Interviewer: The site on this target, a GNAT family N-acetyltransferase from Acetobacteraceae, mixes arginines, acidic side chains and oily patches. How does a small protein satisfy all of them at once?

The target sequence is: MGQAEIRFRPATEADFEYILDLSIRTMRAHLERIGRFDPERRRARMRQHLDAGSLHVIAREGATIGCCGLYDRGPHMELHSVFLEPALQGRGLGAEVFAALREAHPGRAWWIEVLKESPARRFWERQGFVLTGDAPFDWILERAPTA

The starting minibinder, 71 residues long, is: MTEDEKALAKLRAMLTEKEREELDGFLKKLDPEDQRELVKFAGDFIWHHPFSGITIEELYKAFLEMKRKAQ

Here is the predicted structure of the unmutated complex.
């Protein structure tokens, strides 16, 4: 019974250019349409997240499929910067990745902030997140721990 | 370092040199309490949305609007 298993590992310096490139490949067209694409800014932001140790590489059956930012805040797990390989999107992969994250961090509450201009809010709501905050540019969504 | 100094350092580490210059210019216009609040607001936003494309100027303007509405 071979099951495609999704695994997470902390990113290292060797992963930095991959994660940066992935973020560009997933976001560039959108950011260019709205006039906000800036590769130097993106590099500076990513450097800090790598140095803080929050970045993870996502693999399925040993093949890299994406990255995410994950940080343990104590009361909850904070998730950010979820990027999946574009060729793999659209088949419930995001839901599978989040299910694997929950299995890796059982019994935890979850926190994510979603830009108001992003379509991602509906996806996270389908994962059991609810709106708990409203800020100038983003929504705050939270998910209670599963029993 | 004080907590305020740590928060500013964390924010600056996420910025380009050009953005640091812009931030410094905006901070000079604020009293110390508002400086601390801007640094927290912008730092938290940029940490959670490293790829938004929202500029330092947009964050500053949004901060000022939030302060105005809270009065």
């Amino acid at each position: 019974m071979g099951q495609a298993e999704i695994r997470f590992r902390p990113a290292t310096e060797a992963d930095f250019e991959y994660i940066l490139d992935l973020s560009i490949r997933t976001m560039r067209a959108h950011l260019e349409r709205i006039g906000r694409f800036d590769p130097e800014r993106r590099r500076a932001r990513m450097r800090q997240h790598l140095d803080a140790g929050s970045l993870h590489v996502i693999a399925r059956e040993g093949a890299t499929i994406g990255c995410c930012g994950l940080y343990d805040r104590g009361p909850h797990m904070e998730l950010h910067s979820v990027f999946l390989e574009p060729a793999l999107q659209g088949r419930g992969l995001g839901a599978e990745v989040f299910a694997a994250l929950r299995e890796a961090h059982p019994g935890r509450a979850w926190w994510i902030e979603v830009l108001k201009e992003s379509p991602a809010r509906r996806f996270w709501e389908r994962q059991g997140f609810v709106l708990t905050g409203d800020a100038p540019f983003d929504w705050i969504l939270e998910r209670a721990p599963t029993a | 370092m004080t907590e305020d100094e740590k928060a500013l350092a964390k924010l600056r580490a996420m910025l380009t040199e050009k953005e640091r210059e812009e931030l410094d210019g905006f901070l000079k216009k604020l009293d110390p309490e508002d400086q601390r609040e801007l640094v927290k607001f912008a730092g938290d936003f940029i940490w959670h949305h490293p790829f938004s494309g929202i500029t330092i100027e947009e964050l500053y303007k949004a901060f000022l609007e939030m302060k105005r509405k809270a009065q």

Designer: It has to match each patch, since burying a charge without a partner is costly. All structures and binding changes here are computed, and none is confirmed by measurement. Each variant is compared with the template, meaning the best design so far.

Interviewer: Is the E19Q/T55N variant predicted to be better, worse, or the same as the starting template?

Designer: Far worse, so the template stays. Binder E19, in the second helix, forms salt bridges with target R41 and R45, while loop residue T55 only grazes target R36 and R41. The variant has no reliable modelled placement. Glutamine removes the charge, a plausible cause, but the paired edits can't be separated.

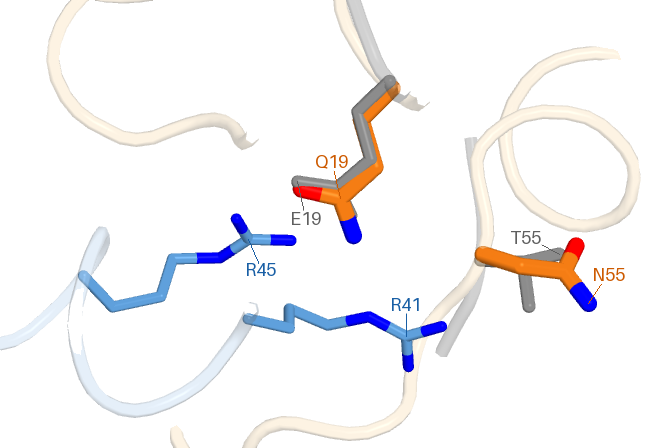
E19Q/T55N laid onto the earlier pose near target R41 and R45, with old side chains gray, new ones orange and target residues blue. Each close-up shows one of several predicted models, with close polar atoms joined by dashes; the text follows the consensus of the predictions, so the two can differ.

Interviewer: Could E19M alone cost the binder some of its grip?

Designer: Yes, the predicted grip loosens greatly, and the edit is dropped. Methionine could still lie against target R41, but it can't form the salt bridges to R41 and R45. No convincing complex emerges, which suggests that this position needs its negative charge.

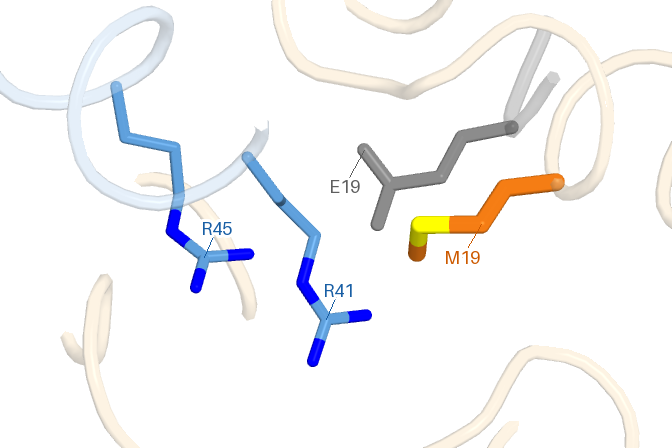
E19M beside target R41 and R45.

Interviewer: Is the effect of G53P on predicted affinity positive, negative, or null?

Designer: Positive, and it becomes the template. Binder G53, in the loop after the third helix, makes backbone hydrogen bonds with target R36 and R41. Proline keeps the R36 bond, loses the other, and nestles against target L31, I34 and R36. Covering that oily patch probably helps, as may a stiffer loop. Elsewhere, binder K10 no longer sits near the like charge of target R73, and binder F45 leaves target D138.

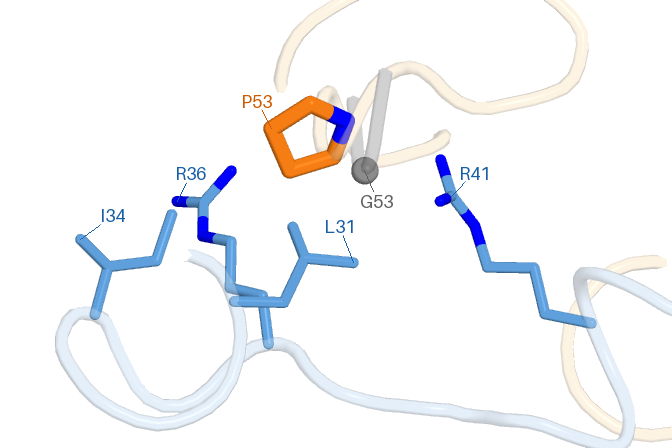
G53P with target L31, I34, R36 and R41.

Interviewer: Does the H49A variant outperform the template?

Designer: No, it is predicted to underperform badly, and isn't kept. The binder's H49, in the same loop, hydrogen-bonds to target E113 and D138 and rests against L115. Alanine has neither the reach nor the polar atoms for that, which may be why its docking is left uncertain.

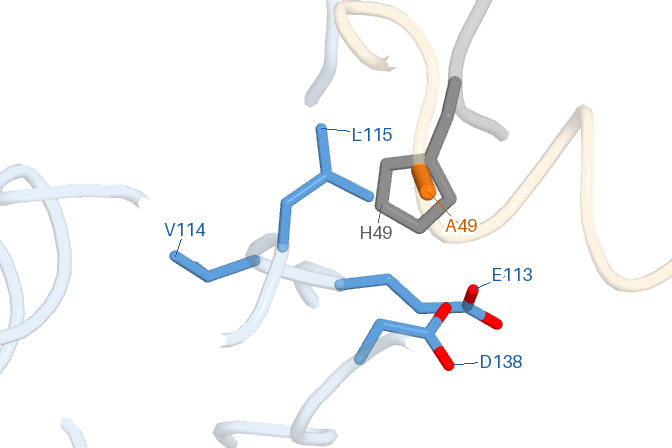
H49A laid onto the earlier pose near target E113, V114, L115 and D138.

Interviewer: Would M66L tighten or loosen the grip?

Designer: Neither, by the prediction, so methionine stays. In the binder's fourth helix, either side chain leans on target P136, and with leucine, binder A62 touches that proline too. This spot seems content with either hydrophobic residue.

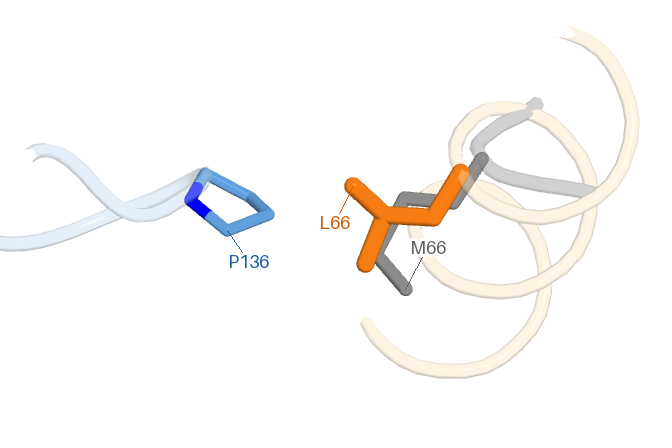
M66L next to target P136.

Interviewer: How does I54V compare with the template: better, worse, or the same?

Designer: About the same in predicted binding, and the template is unchanged. Binder loop residue I54 has a backbone hydrogen bond to target R41 and sits against F137. Valine preserves both, so the extra carbon appears dispensable. Binder F45 also regains contact with target D138, to no evident benefit.

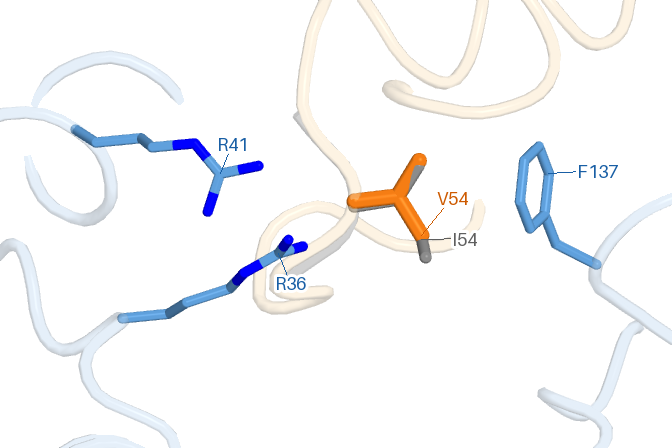
I54V among target R36, R41 and F137.

Interviewer: Could L15I weaken the binder's hold?

Designer: Yes, the modelled hold loosens, so leucine stays. This binder position, just after the first helix, only brushes target A44 and R45 with either residue, so the contacts don't explain the loss. Isoleucine branches closer to the backbone and might suit the turn less well, but that is conjecture.

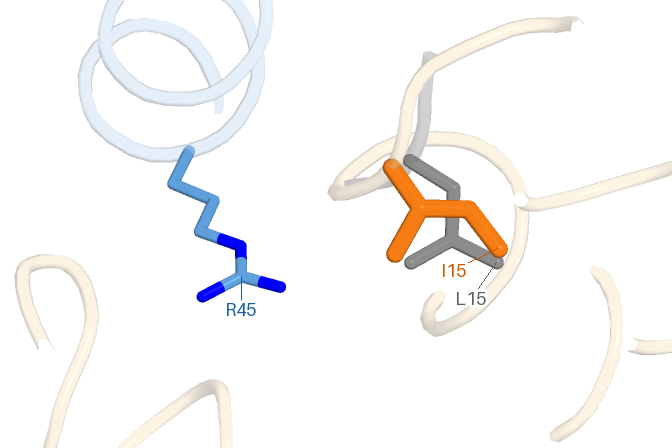
L15I near target R45.

Interviewer: Is the effect of T16R/H48K positive, negative, or null?

Designer: Strongly negative for predicted affinity, and neither edit is kept. Binder loop residue T16 lies against target E40 and R41. Binder H48, ending the third helix, hydrogen-bonds to target E78 and contacts W111 and E113. The variant finds no dependable pose. Arginine might be repelled by R41, or lysine might fit poorly where a ring sat. Either edit could be responsible.

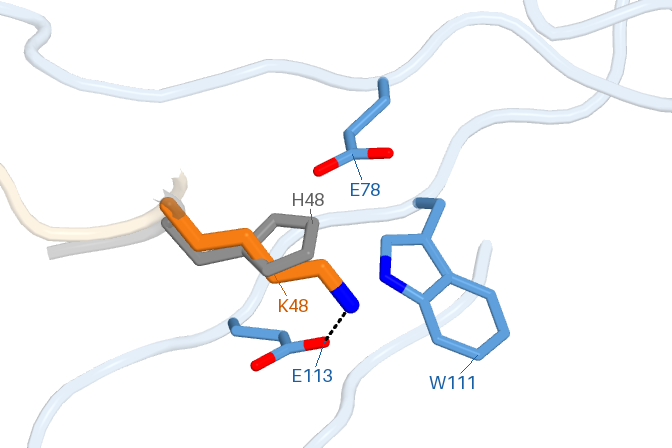
The H48K edit with target E78, W111 and E113.

Interviewer: Does P50E bind more strongly than the template?

Designer: No, it is expected to bind far more weakly, so proline stays. Binder P50 sits against the target's H49, and with glutamate the binder's position can't be established. Proline restricts the backbone, so I suspect it shapes the loop that presents its neighbours to the target. Burying a charge here could also be costly.

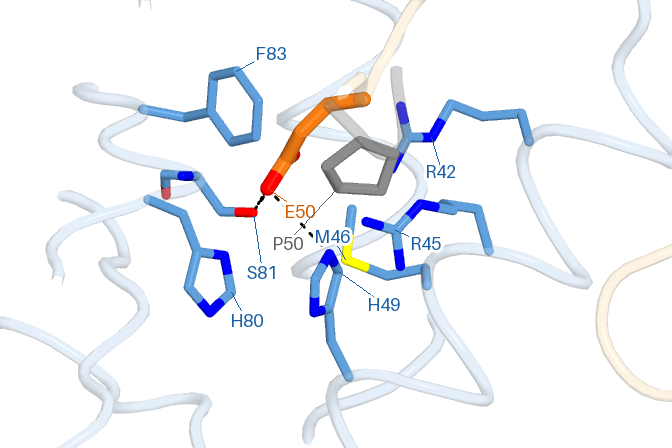
P50E with target R42, R45, M46, H49, H80, S81 and F83.

Interviewer: Would E19Q/H48Y tighten or loosen the grip?

Designer: Loosen it sharply in the prediction, and the template stands. Binder E19 gives up the charge that pairs with target R41 and R45, while a larger ring replaces binder H48 beside target E78, W111 and E113. No trustworthy arrangement results. Losing that charge could be enough, judging from E19M, so this says little about tyrosine itself.

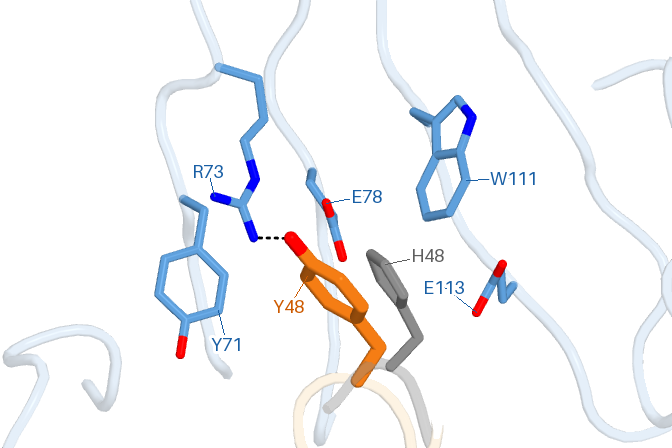
The H48Y edit with target Y71, R73, E78, W111 and E113.

Interviewer: Is W47R/F51E better, worse, or the same for binding?

Designer: Worse, as computed, and it isn't carried forward. Binder W47, in the third helix, lies against the target's H49 and A52. Arginine keeps the backbone hydrogen bond to that histidine but loses the packing and brings positive charge near target R73. Binder loop residue F51 fills a pocket lined by target S23, R42, M46, S81 and F83. Glutamate keeps the backbone bond to R42, but its packing is limited to M27 and F83. Binder E19 also loses its bridge to target R41. The loss can't be assigned to one edit.

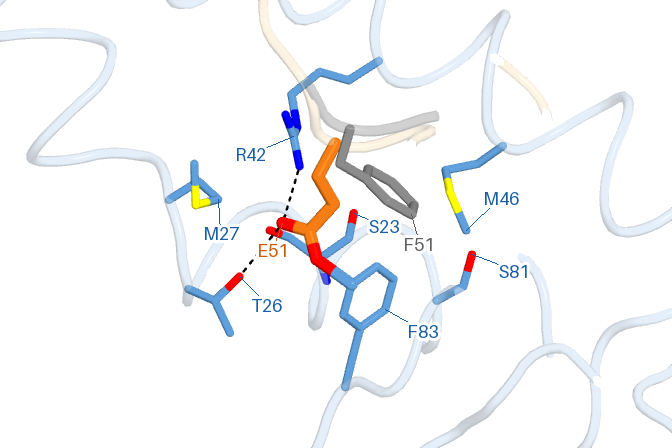
The F51E edit with target S23, T26, M27, R42, M46, S81 and F83.

Interviewer: Could H49M cost the binder some grip?

Designer: Yes, a great deal of its predicted grip, so histidine stays. The variant has no well-defined bound position. Methionine offers bulk that could cover target L115, but can't replace the hydrogen bonds to E113 and D138. Taken with alanine, that suggests binder position 49 needs the polar ring, and filling space isn't enough.

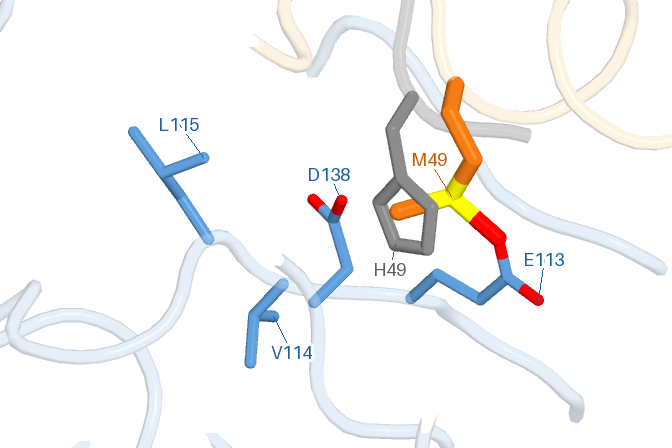
H49M with target E113, V114, L115 and D138.

Interviewer: What is the effect of M14S/L15M: positive, negative, or null?

Designer: Strongly positive for predicted affinity, and both edits enter the template. At the end of the binder's first helix, S14 keeps methionine's backbone hydrogen bond to target R45 and its contact with Q48. Binder M15, like leucine, only skims target A44 and R45, so the local contacts don't account for the gain. Farther off, binder P50 gains a backbone hydrogen bond to target R42, binder F45 meets target P136, and binder H49 stops packing against target E113. The binder may be settling differently, but neither edit can take the credit alone.

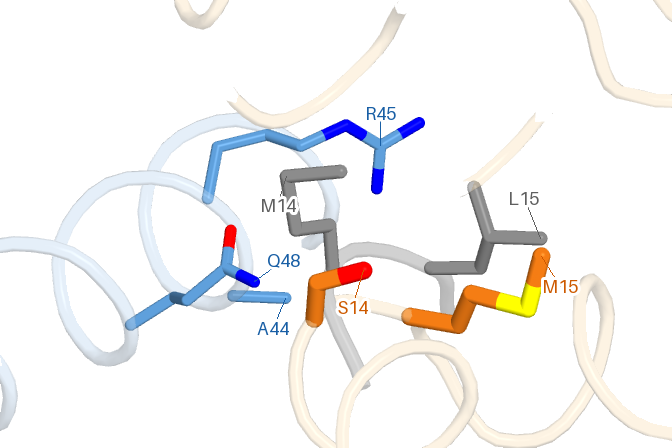
M14S/L15M beside target A44, R45 and Q48.

Interviewer: Does S14G outperform that new template?

Designer: Yes, it is predicted to outperform it, and glycine is carried forward. The backbone hydrogen bond to target R45 survives, while the contact with Q48 disappears. Losing a contact doesn't explain a gain. Perhaps glycine lets the helix end approach more closely or turn more easily. The backbone bond is common to all three residues tried here.

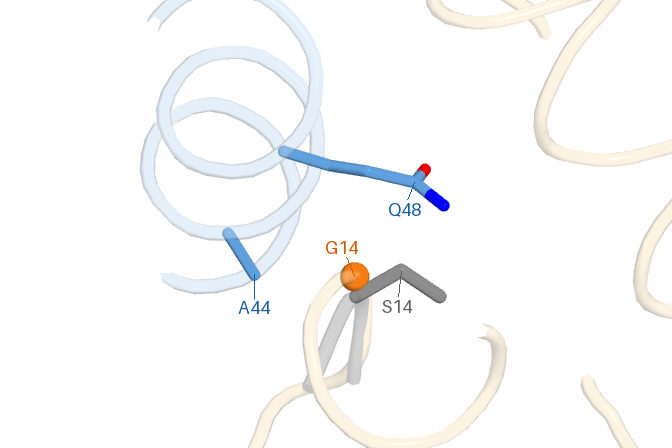
S14G near target A44 and Q48.

Interviewer: Would H48R tighten or loosen the grip?

Designer: Loosen it, according to the prediction, so histidine remains. Binder H48 now hydrogen-bonds to target E78 and rests against R73. Arginine forms salt bridges with E78 and E113 and touches W111, but puts its charge close to R73. Its neighbours shift too: binder H49 loses target I140, binder P50 loses target H80, and binder F45 trades target A135 for L115 and F137. Repulsion and disturbed packing may outweigh the new bridges.

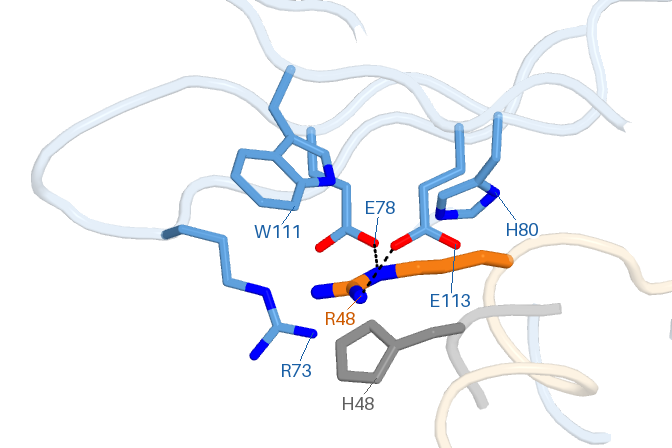
H48R with target R73, E78, H80, W111 and E113.

Interviewer: Is F51D better, worse, or the same as the template?

Designer: Better in predicted binding, and it becomes the template. Binder F51 contacts target M27, M46, H80, S81, F83 and E113, with a backbone hydrogen bond to R42. Aspartate gives up much of that packing, but forms a salt bridge with R42 and hydrogen-bonds to both the side chain and backbone of S81. Those well-matched partners apparently outweigh the nearby like charge of E113 and the loss of binder S52's backbone bond to R42. The longer glutamate made no such bridge, though it came with W47R on an earlier template.

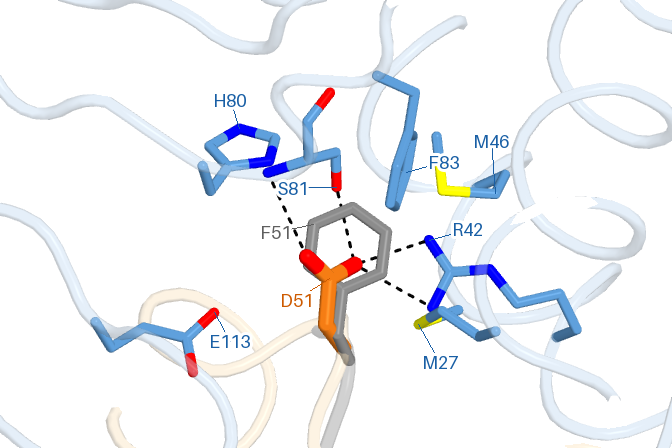
F51D with target M27, R42, M46, H80, S81, F83 and E113.

Interviewer: On this template, could E19M cost the binder some grip?

Designer: Yes, the predicted grip again loosens greatly, and the edit is dropped. Binder E19 now bridges only to target R45, yet with methionine there is still no credible complex. The gains elsewhere don't seem to make that charge pair expendable.

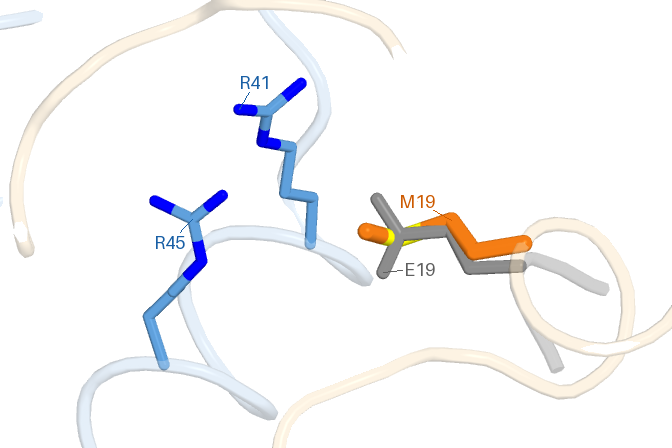
E19M on the later template, beside target R41 and R45.

Interviewer: Which design comes out best overall?

Designer: The one carrying M14G/L15M/F51D/G53P relative to the start. It is predicted to bind far better than the starting design, and its modelled interface is well defined.

Its sequence is: MTEDEKALAKLRAGMTEKEREELDGFLKKLDPEDQRELVKFAGDFIWHHPDSPITIEELYKAFLEMKRKAQ

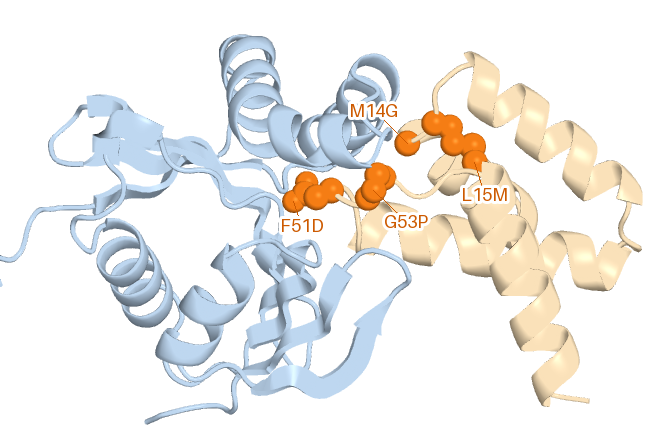
The whole final complex, with the target pale blue, the binder pale orange and side chains that differ from the start as orange spheres.

Interviewer: What does this target want from a binder?

Designer: The predictions favor acidic side chains placed to meet its arginines: binder E19 against target R45, and a short aspartate at 51 between target R42 and S81. They favor histidines at binder positions 48 and 49, hydrogen-bonding to target E78 and D138. Proline suits position 50, probably by shaping the loop, and position 53, where it covers the patch around target L31.

Glycine at 14 with methionine at 15 is preferred, for reasons the contacts leave unclear. Binder F45 and I54 supply hydrophobic cover for target P136 and F137, with valine tolerated at 54 and leucine at 66. Tryptophan at 47 is a sensible choice against the target's H49 and A52, though it is never edited alone.

The predictions argue against removing the charge at 19, putting a nonpolar residue at 49, glutamate at 50 or isoleucine at 15, and bringing positive charge near target R73, even when it comes with new salt bridges.